Designing a minibinder against the phosphohistidine phosphatase SixA

The starting design is a helical minibinder of 93 residues that rests its third and fourth helices on a loop-rich surface of SixA, a phosphohistidine phosphatase from Flavobacteriales. Every structure and binding outcome here is a computer prediction, based on how a model rates the interface, and none is measured.

The target sequence: MKELILFRHGKSRWDEQVEDHHRSINDRGIERTTAVAQYLQIHQDLNDYTLYSSTAKRAKQTAEISASIWSKKEIIYDEKLYTFSTSELVKWIKTIPTQNKIILFGHNPCFTHFINTFTDDYLDNLWTSGVAIMQFEQVEWSKLRKGKLKHLVNPKEILI

The starting binder: SKEEKAKLLKEQFEELKKKVLSMNDEEKEENFDLLEDFLDYMEELVENGNLDKSAKPLINMIVSFFLETLEDMPALSPLRRKASEIAEEFESQ

Backbone model:
């Protein structure tokens, strides 16, 4: 059974004079990512998960905060995960070789559209620092078909 | 030229960004038409092939802005969907 966690990057800053790829998360993004990562540490077995991230700075920062909290030593960065296209995201996921449990740090709109395409659920929006946990019965990622949305984590519902 | 149109799009975006960042949530909802007019403008540029691939960083920045700054307002979901559709259309070209 394949497991996929989509972790959208934290809310980002708009006061930098940089290209989109280099925009940083803001203080709220740090706070919300920390809370969601701590929540996942308590409520999800993360032991066998491999971490992949978009190369966008905001995704890198979100992944690094989370990995530190989970005591994960490695994050695999891939420029192809810096995409807003659902078809490019699906193409990338189908190239995952042998890992059964994957966490992706990345972007909307493709994260939200992927959830809506590959589960029986409808989501208007996956929030910044939001998490979707999905399960797929396919033995190989290259044979990806419709799966189940197991859990949806909204950072605003965790923070009071 | 495509370069000139991308430059104007960037200038119009920076002006919009200043306005929106000064708004609270209620003001953003009250300005639905302003936000939609901007997305219509960007959509026309993309659909007419008036932007080449070098505009991808700018398109990504604009779409990210709409998706992040409007994420908490269900009434603005049509605008988030429109921004998403524009990004997917641009990448498909």
């Amino acid at each position: 059974m394949k497991e996929l966690i989509l972790f959208r990057h934290g809310k980002s800053r708009w006061d930098e004079q940089v290209e989109d790829h280099h925009r940083s998360i803001n203080d709220r993004g740090i706070e919300r990512t920390t809370a969601v990562a701590q929540y996942l540490q308590i409520h999800q077995d993360l032991n066998d998960y491999t971490l992949y991230s978009s190369t966008a700075k905001r995704a890198k920062q979100t992944a690094e905060i989370s990995a530190s909290i989970w005591s994960k030593k490695e994050i695999i960065y891939d420029e192809k995960l810096y995409t807003f296209s659902t078809s490019e995201l699906v193409k990338w996921i189908k190239t995952i070789p042998t890992q059964n449990k994957i966490i992706l740090f990345g972007h909307n709109p493709c994260f939200t559209h992927f959830i809506n395409t590959f589960t029986d659920d409808y989501l208007d929006n996956l929030w910044t620092s939001g998490v979707a946990i999905m399960q797929f019965e396919q033995v190989e990622w290259s044979k990806l078909r419709k799966g189940k949305l197991k859990h949806l984590v909204n950072p605003k519902e965790i923070l009071i | 030229s495509k370069e000139e149109k991308a430059k104007l799009l960037k200038e119009q975006f920076e002006e919009l960004k200043k306005k929106v960042l000064s708004m609270n949530d209620e003001e953003k909802e009250e300005n639905f038409d302003l936000l939609e007019d901007f997305l219509d403008y960007m959509e026309e540029l993309v659909e007419n092939g008036n932007l080449d691939k070098s505009a991808k960083p700018l398109i990504n920045m604009i779409v990210s802005f709409f998706l992040e700054t409007l994420e908490d307002m269900p009434a603005l979901s049509p605008l988030r969907r429109k921004a998403s559709e524009i990004a997917e259309e641009f990448e498909s070209q």

On the binder's helix 3, M61, S64 and F65 gather around the target's W14, while N60 and V63 lie against the target's F84. Farther along, the binder's E68, E71 and D72 form salt bridges with the target's R23, R8, K11 and K156. Helix 4 runs from the target's D124, past P109 and H113, to the loop carrying F84. Mutations always refer to the binder, and each variant is built on, and compared with, the best design so far.

1. How does M61Q+E71Q+S84V change affinity for the target? It is predicted to lower it. The model cannot place this variant with confidence, so only the old contacts can guide us. The binder's M61 lies against the target's W14, E19 and D20, and the binder's S84 touches the target's P109. The binder's E71 forms salt bridges with the target's R8 and K11 and hydrogen bonds to T128. Glutamine cannot form a salt bridge, which is a plausible cost, but the three mutations share the blame. The starting design stays.

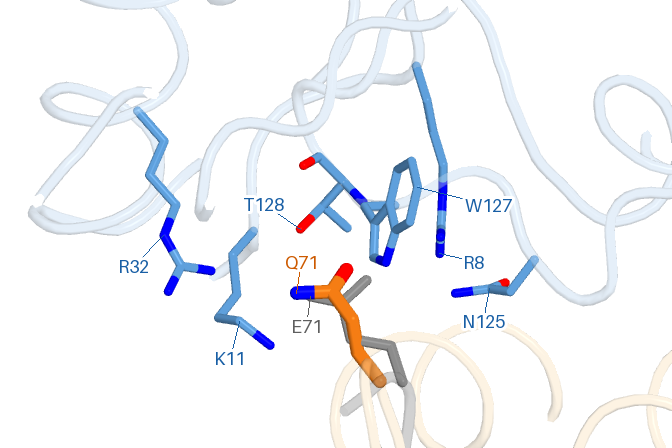
E71Q, laid onto the earlier design's pose near the target's R8, K11 and T128, with the old side chain in gray, the new one in orange and target residues in blue. Dashes in these pictures mark polar contacts in a single prediction; the text follows the consensus of the predictions, so the two can differ.

2. Suppose N60L were introduced into the binder. What would happen to its binding? It is expected to improve greatly. Asparagine at this helix 3 position touches the target's D20 and F84 and hydrogen bonds to Y82. Leucine gives up that bond and the D20 contact, and packs against the target's aromatic Y82 and F84. The binder's L21 also comes to rest on the target's W14. Covering these rings with a nonpolar side chain seems to be worth more than the hydrogen bond. N60L is carried forward.

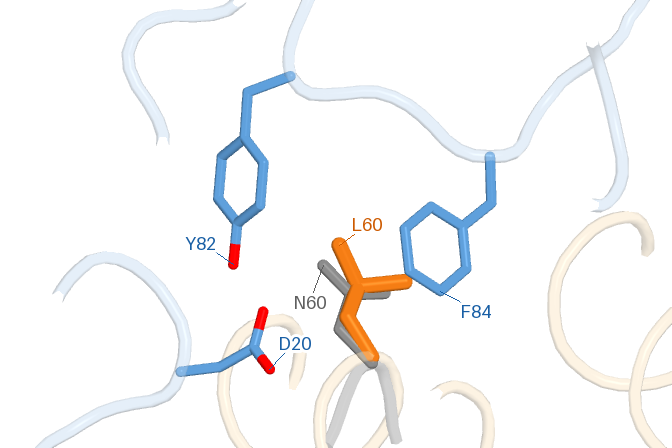
N60L beside the target's D20, Y82 and F84.

3. Would L60V+R80E+E91Y strengthen how the binder grips the target? Yes, the predicted binding is stronger. The binder's V60 still meets the target's Y82 and F84. R80E removes a salt bridge to the target's D124, and the binder's S77 loses its hydrogen bond to that residue too, while the binder's D72 gains a salt bridge to the target's K11. Near the end of helix 4, the binder's Y91 drops glutamate's hydrogen bond to the target's T83, keeps the one to the F84 backbone, and spreads across the target's F84, S85 and E88. That broader contact may outweigh the losses, though this variant cannot assign credit. All three mutations are kept.

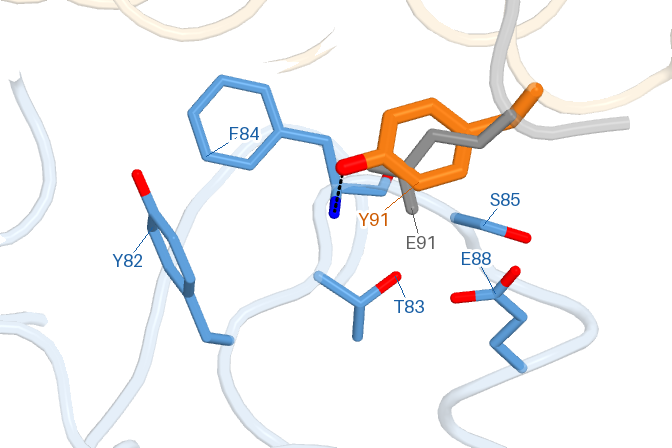
E91Y with the target's T83, F84, S85 and E88.

4. How does Y91T change affinity for the target? The model predicts a steep drop. Threonine only grazes the target's S85, leaving behind tyrosine's packing and its hydrogen bond to the target's F84 backbone. On helix 3, the binder's V63 loses the target's F84, and the binder's S64 loses its hydrogen bond to the target's R58. Threonine is probably too short to reach across this loop. Tyrosine stays.

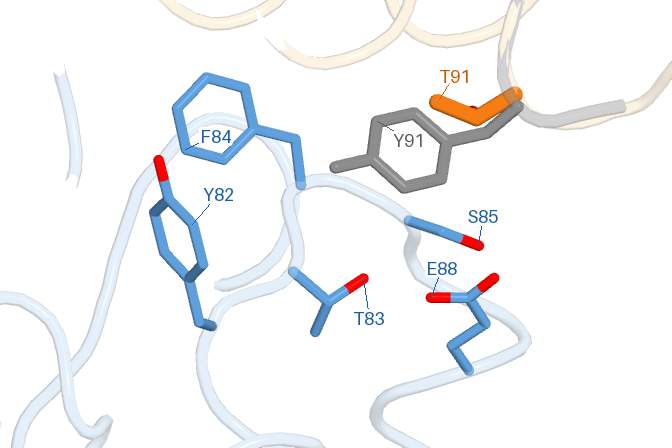
Y91T facing the target's F84, S85 and E88.

5. Suppose Y91M were introduced. What would happen to binding? It would weaken sharply, according to the prediction. Methionine merely brushes the target's F84 and makes no hydrogen bond. The binder's V60, V63 and S64 lose their contacts with the target's Y82, F84 and R58, respectively, although the binder's D72 picks up a salt bridge to the target's R32. Length and nonpolar character are apparently not enough here. Together with the threonine result, this suggests that tyrosine's flat ring and its ability to hydrogen bond suit the site. The mutation is dropped.

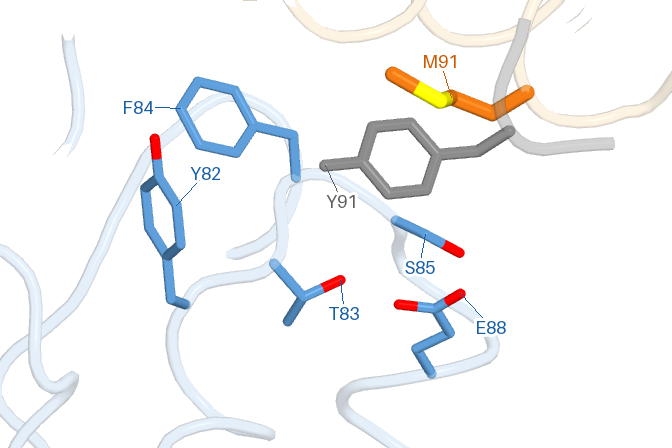
Y91M at the target's F84, S85 and E88.

6. Would A6L+V60L+M61Q strengthen the grip? No, the modelled grip is much weaker. The binder's position 6, on helix 1, makes no lasting contact with the target as either residue. The binder's L60 touches the target's F84 but misses Y82, and the binder's Q61 keeps the target's W14 but lets go of D20. The binder's S64 again loses the target's R58. Leucine at 60 has served well beside methionine, so M61Q is a reasonable suspect, but the effects are not separated here. None of the three is kept.

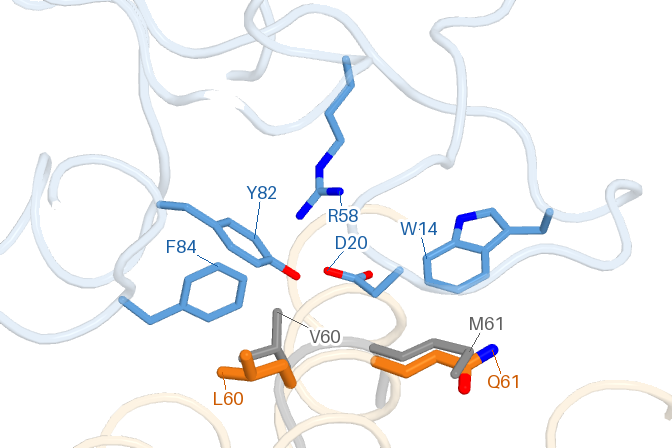
V60L+M61Q among the target's W14, D20, Y82 and F84.

7. How does M61Q alone change affinity for the target? It lowers the computed affinity. The binder's M61 spans the target's W14 and D20, whereas glutamine touches only D20, and the bond from the binder's S64 to the target's R58 disappears. The two side chains are similar in length, so a polar amide is probably just a poorer neighbor for tryptophan than methionine's nonpolar tip. The loss is smaller than in variant 6, which suggests that the other mutations there also contribute. Methionine stays.

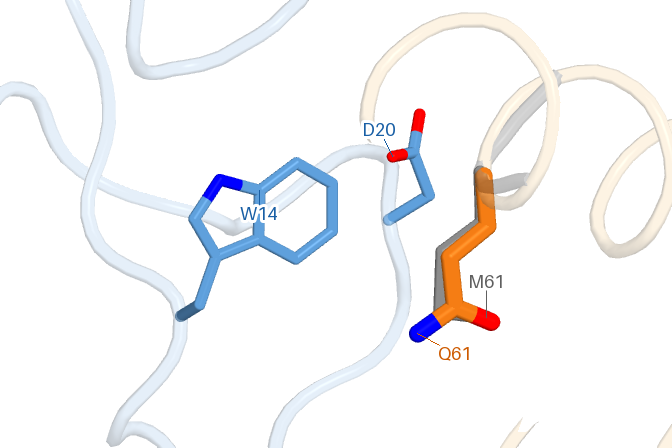
M61Q next to the target's W14 and D20.

8. Suppose V60K+F65W+S84A were introduced. What would happen to binding? It is predicted to become far weaker. No reliable bound arrangement emerges. Before the change, the binder's V60 packs against the target's Y82 and F84, the binder's F65 against the target's W14, and the binder's S84 against the target's P109. Lysine would put a charge on the aromatic patch, and tryptophan might crowd the target's W14, but neither idea is tested separately. The variant is set aside.

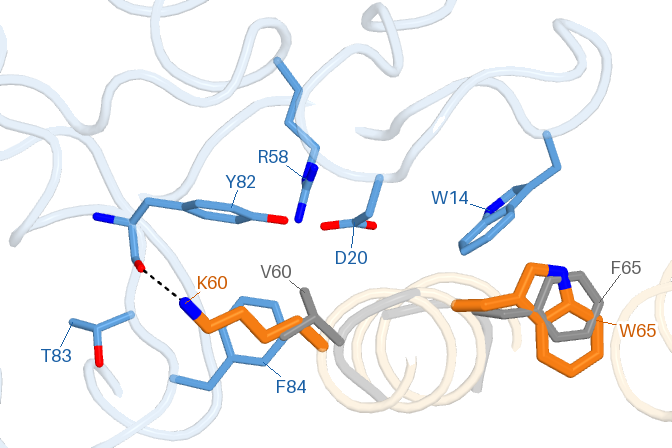
V60K+F65W near the target's W14, Y82 and F84.

9. Would Q12K strengthen how the binder grips the target? No, predicted binding stays roughly where it was. The binder's position 12 lies on helix 1, and neither glutamine nor lysine there holds any contact with the target. The hydrogen bond from the binder's S64 to the target's R58 vanishes even here, so its loss is a weak explanation for the setbacks in other variants. The best design so far is unchanged.

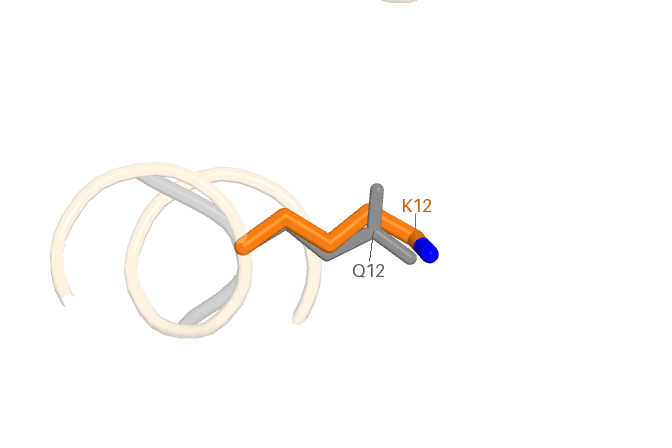
Q12K, with no target residue close enough to be drawn.

10. How does E88D change affinity for the target? It is expected to lower it a great deal. The binder's E88, on helix 4, hydrogen bonds to the target's T86 and H113 and also packs against that histidine. Aspartate keeps only the hydrogen bond to H113. Elsewhere, the binder's D72 gains the target's R32 and the binder's S64 loses the target's R58. Since the charge is the same, the likely problem is reach: one carbon shorter, the side chain no longer spans both partners. Glutamate stays.

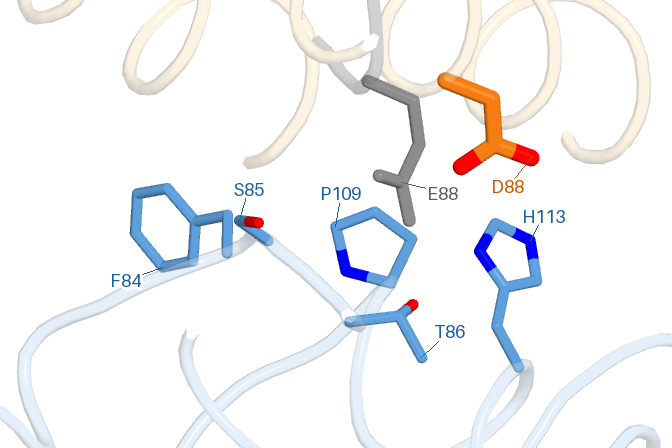
E88D near the target's T86 and H113.

11. Suppose V60D+D72E+A87L were introduced. What would happen to binding? The model expects it to weaken. In the loop after helix 3, the binder's E72 keeps the salt bridges to the target's K11 and K156 and adds R28 and R32. The binder's L87 adds the target's P109 to its contact with F84, and the binder's E68 gains packing on the target's S12 and W14. Against that, the binder's D60 loses the target's Y82, and the binder's V63, S64 and E68 lose the target's F84, R58 and R23, respectively. A charge on the aromatic patch may cost more than the new salt bridges return, though no mutation is isolated. All three are dropped.

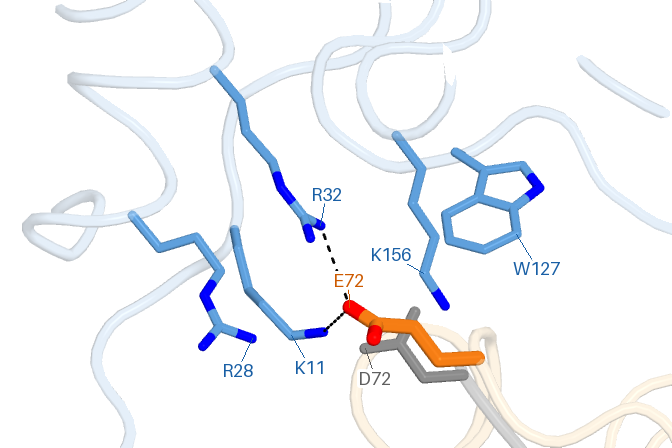
D72E with the target's K11, R28, R32 and K156.

12. Would L8K+V60N+Y91E strengthen the grip? No, the predicted grip is far weaker. The model finds no dependable placement for the binder. The binder's L8 has no steady contact to lose, but the other two mutations restore the starting residues at 60 and 91. This removes valine from the target's Y82 and F84 and tyrosine from the target's F84, S85 and E88. Uncovering that loop from both helices is a likely cause, although L8K could also unsettle the binder's fold. Nothing is carried forward.

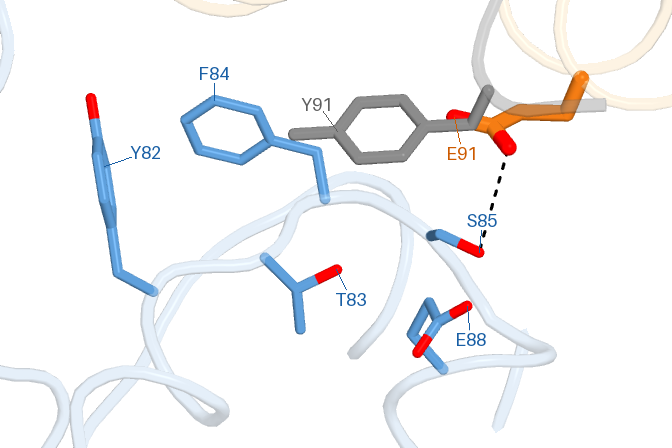
Y91E beside the target's F84, S85 and E88.

13. How does N50K+V60L+R81H change affinity for the target? It raises the predicted affinity substantially. The binder's position 50 sits in a loop and makes no steady target contact before or after. The binder's L60 meets the target's Y82 and F84, as valine does, and its larger side chain may fill the space better. On helix 4, the binder's R81 hardly reaches the target's D124, whereas histidine hydrogen bonds to it, and the binder's S77 regains its own bond there. Either the packing or these hydrogen bonds could account for the gain. All three mutations enter the best design so far.

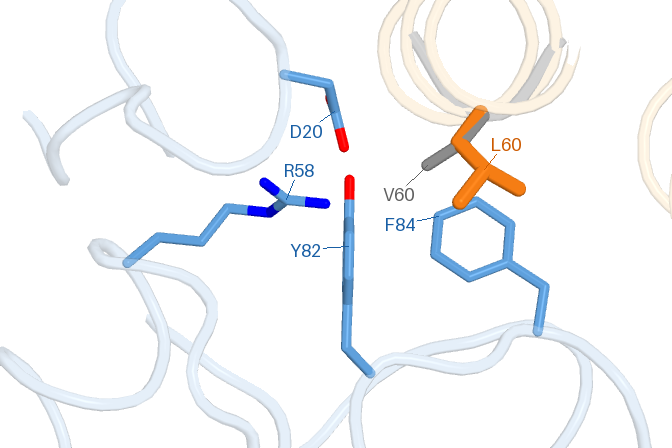
V60L with the target's Y82 and F84.

14. Suppose M61W were introduced. What would happen to binding? It would fall markedly in the model. The binder's M61 now touches the target's W14, E19 and D20, and tryptophan retains only D20. The binder's E68 loses packing on the target's T128, the binder's S77 loses the target's D124, and the binder's E88 loses its bond to the target's T86 backbone. The binder's D72 gains a salt bridge to the target's R28. Such scattered changes suggest that the rigid ring fits poorly and shifts the whole binder. Methionine stays.

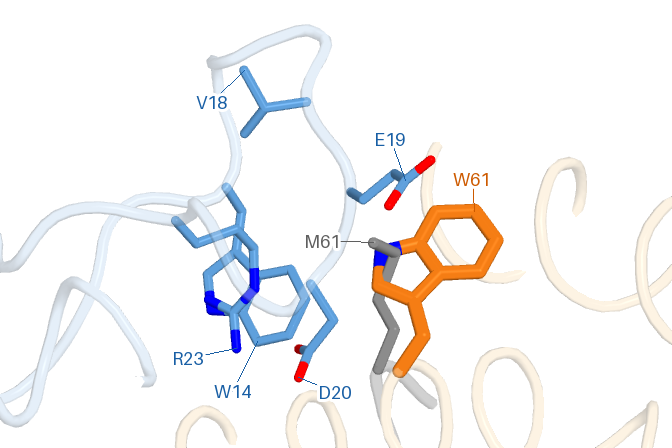
M61W among the target's W14, E19 and D20.

15. Would K2A+M61Q+L70F strengthen how the binder grips the target? No, computed binding is much weaker. The binder's positions 2, on helix 1, and 70, on helix 3, have no steady target contact with either residue. The binder's Q61 touches the target's W14 and D20 but loses E19. The binder's E71 stops packing on the target's K11, and the binder's S77 and E88 lose their bonds to the target's D124 and T86 backbone. M61Q has already fared poorly alone, but the contacts do not show what the other two mutations add. The variant is not kept.

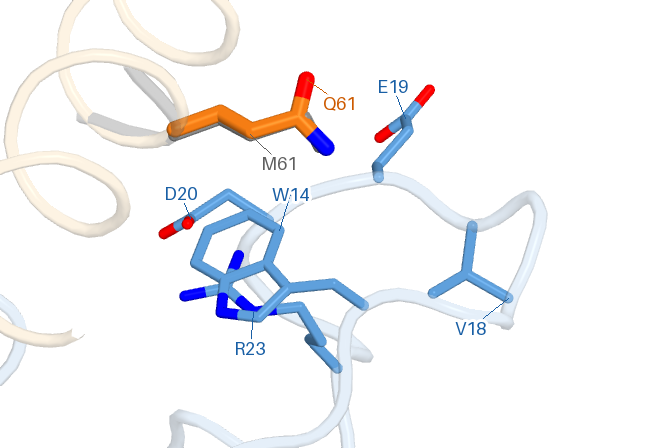
M61Q near the target's W14, E19 and D20.

The best design overall is variant 13, which differs from the start by N50K+N60L+R80E+R81H+E91Y. Its interface is modelled with confidence, and it is predicted to bind far better than the starting design.

Its sequence: SKEEKAKLLKEQFEELKKKVLSMNDEEKEENFDLLEDFLDYMEELVENGKLDKSAKPLILMIVSFFLETLEDMPALSPLEHKASEIAEEFYSQ

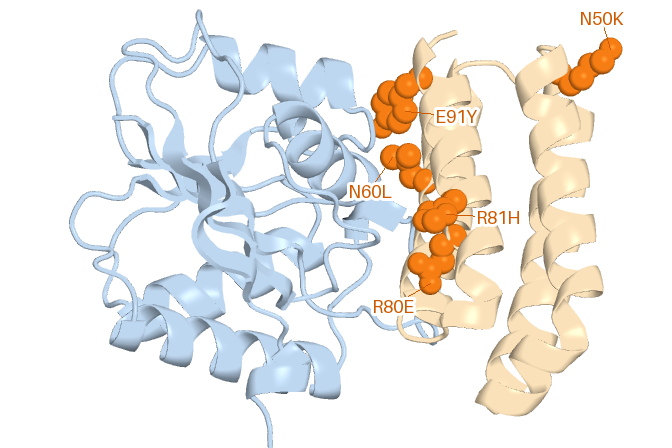
The whole final complex, with the target in pale blue, the binder in pale orange and the side chains that differ from the start as orange spheres.

What does this target want from a binder? The predictions favor covering its exposed aromatic residues with well-fitting side chains. Around the target's Y82 and F84, that means leucine at binder position 60 and tyrosine at 91, supported by the binder's V63 and A87. At the target's W14, it means a flexible, nonpolar methionine at binder position 61, with the binder's L21, S64 and F65 alongside.

Among the polar contacts, the predictions favor the full reach of glutamate at binder position 88, spanning the target's T86 and H113. The best design also keeps acidic side chains at binder positions 68, 71 and 72, facing the target's R8, K11, R23 and K156, and hydrogen bonds from the binder's S77 and H81 to the target's D124, though none of these is tested alone.

The predictions argue against glutamine or tryptophan at binder position 61, threonine or methionine at 91, and aspartate at 88. Polar or charged residues at binder position 60 also look unfavorable, although the charged ones appear only alongside other mutations. Extra salt bridges to the target's R28 and R32 arise only in variants predicted to bind worse, and do not appear to make up for poorer packing.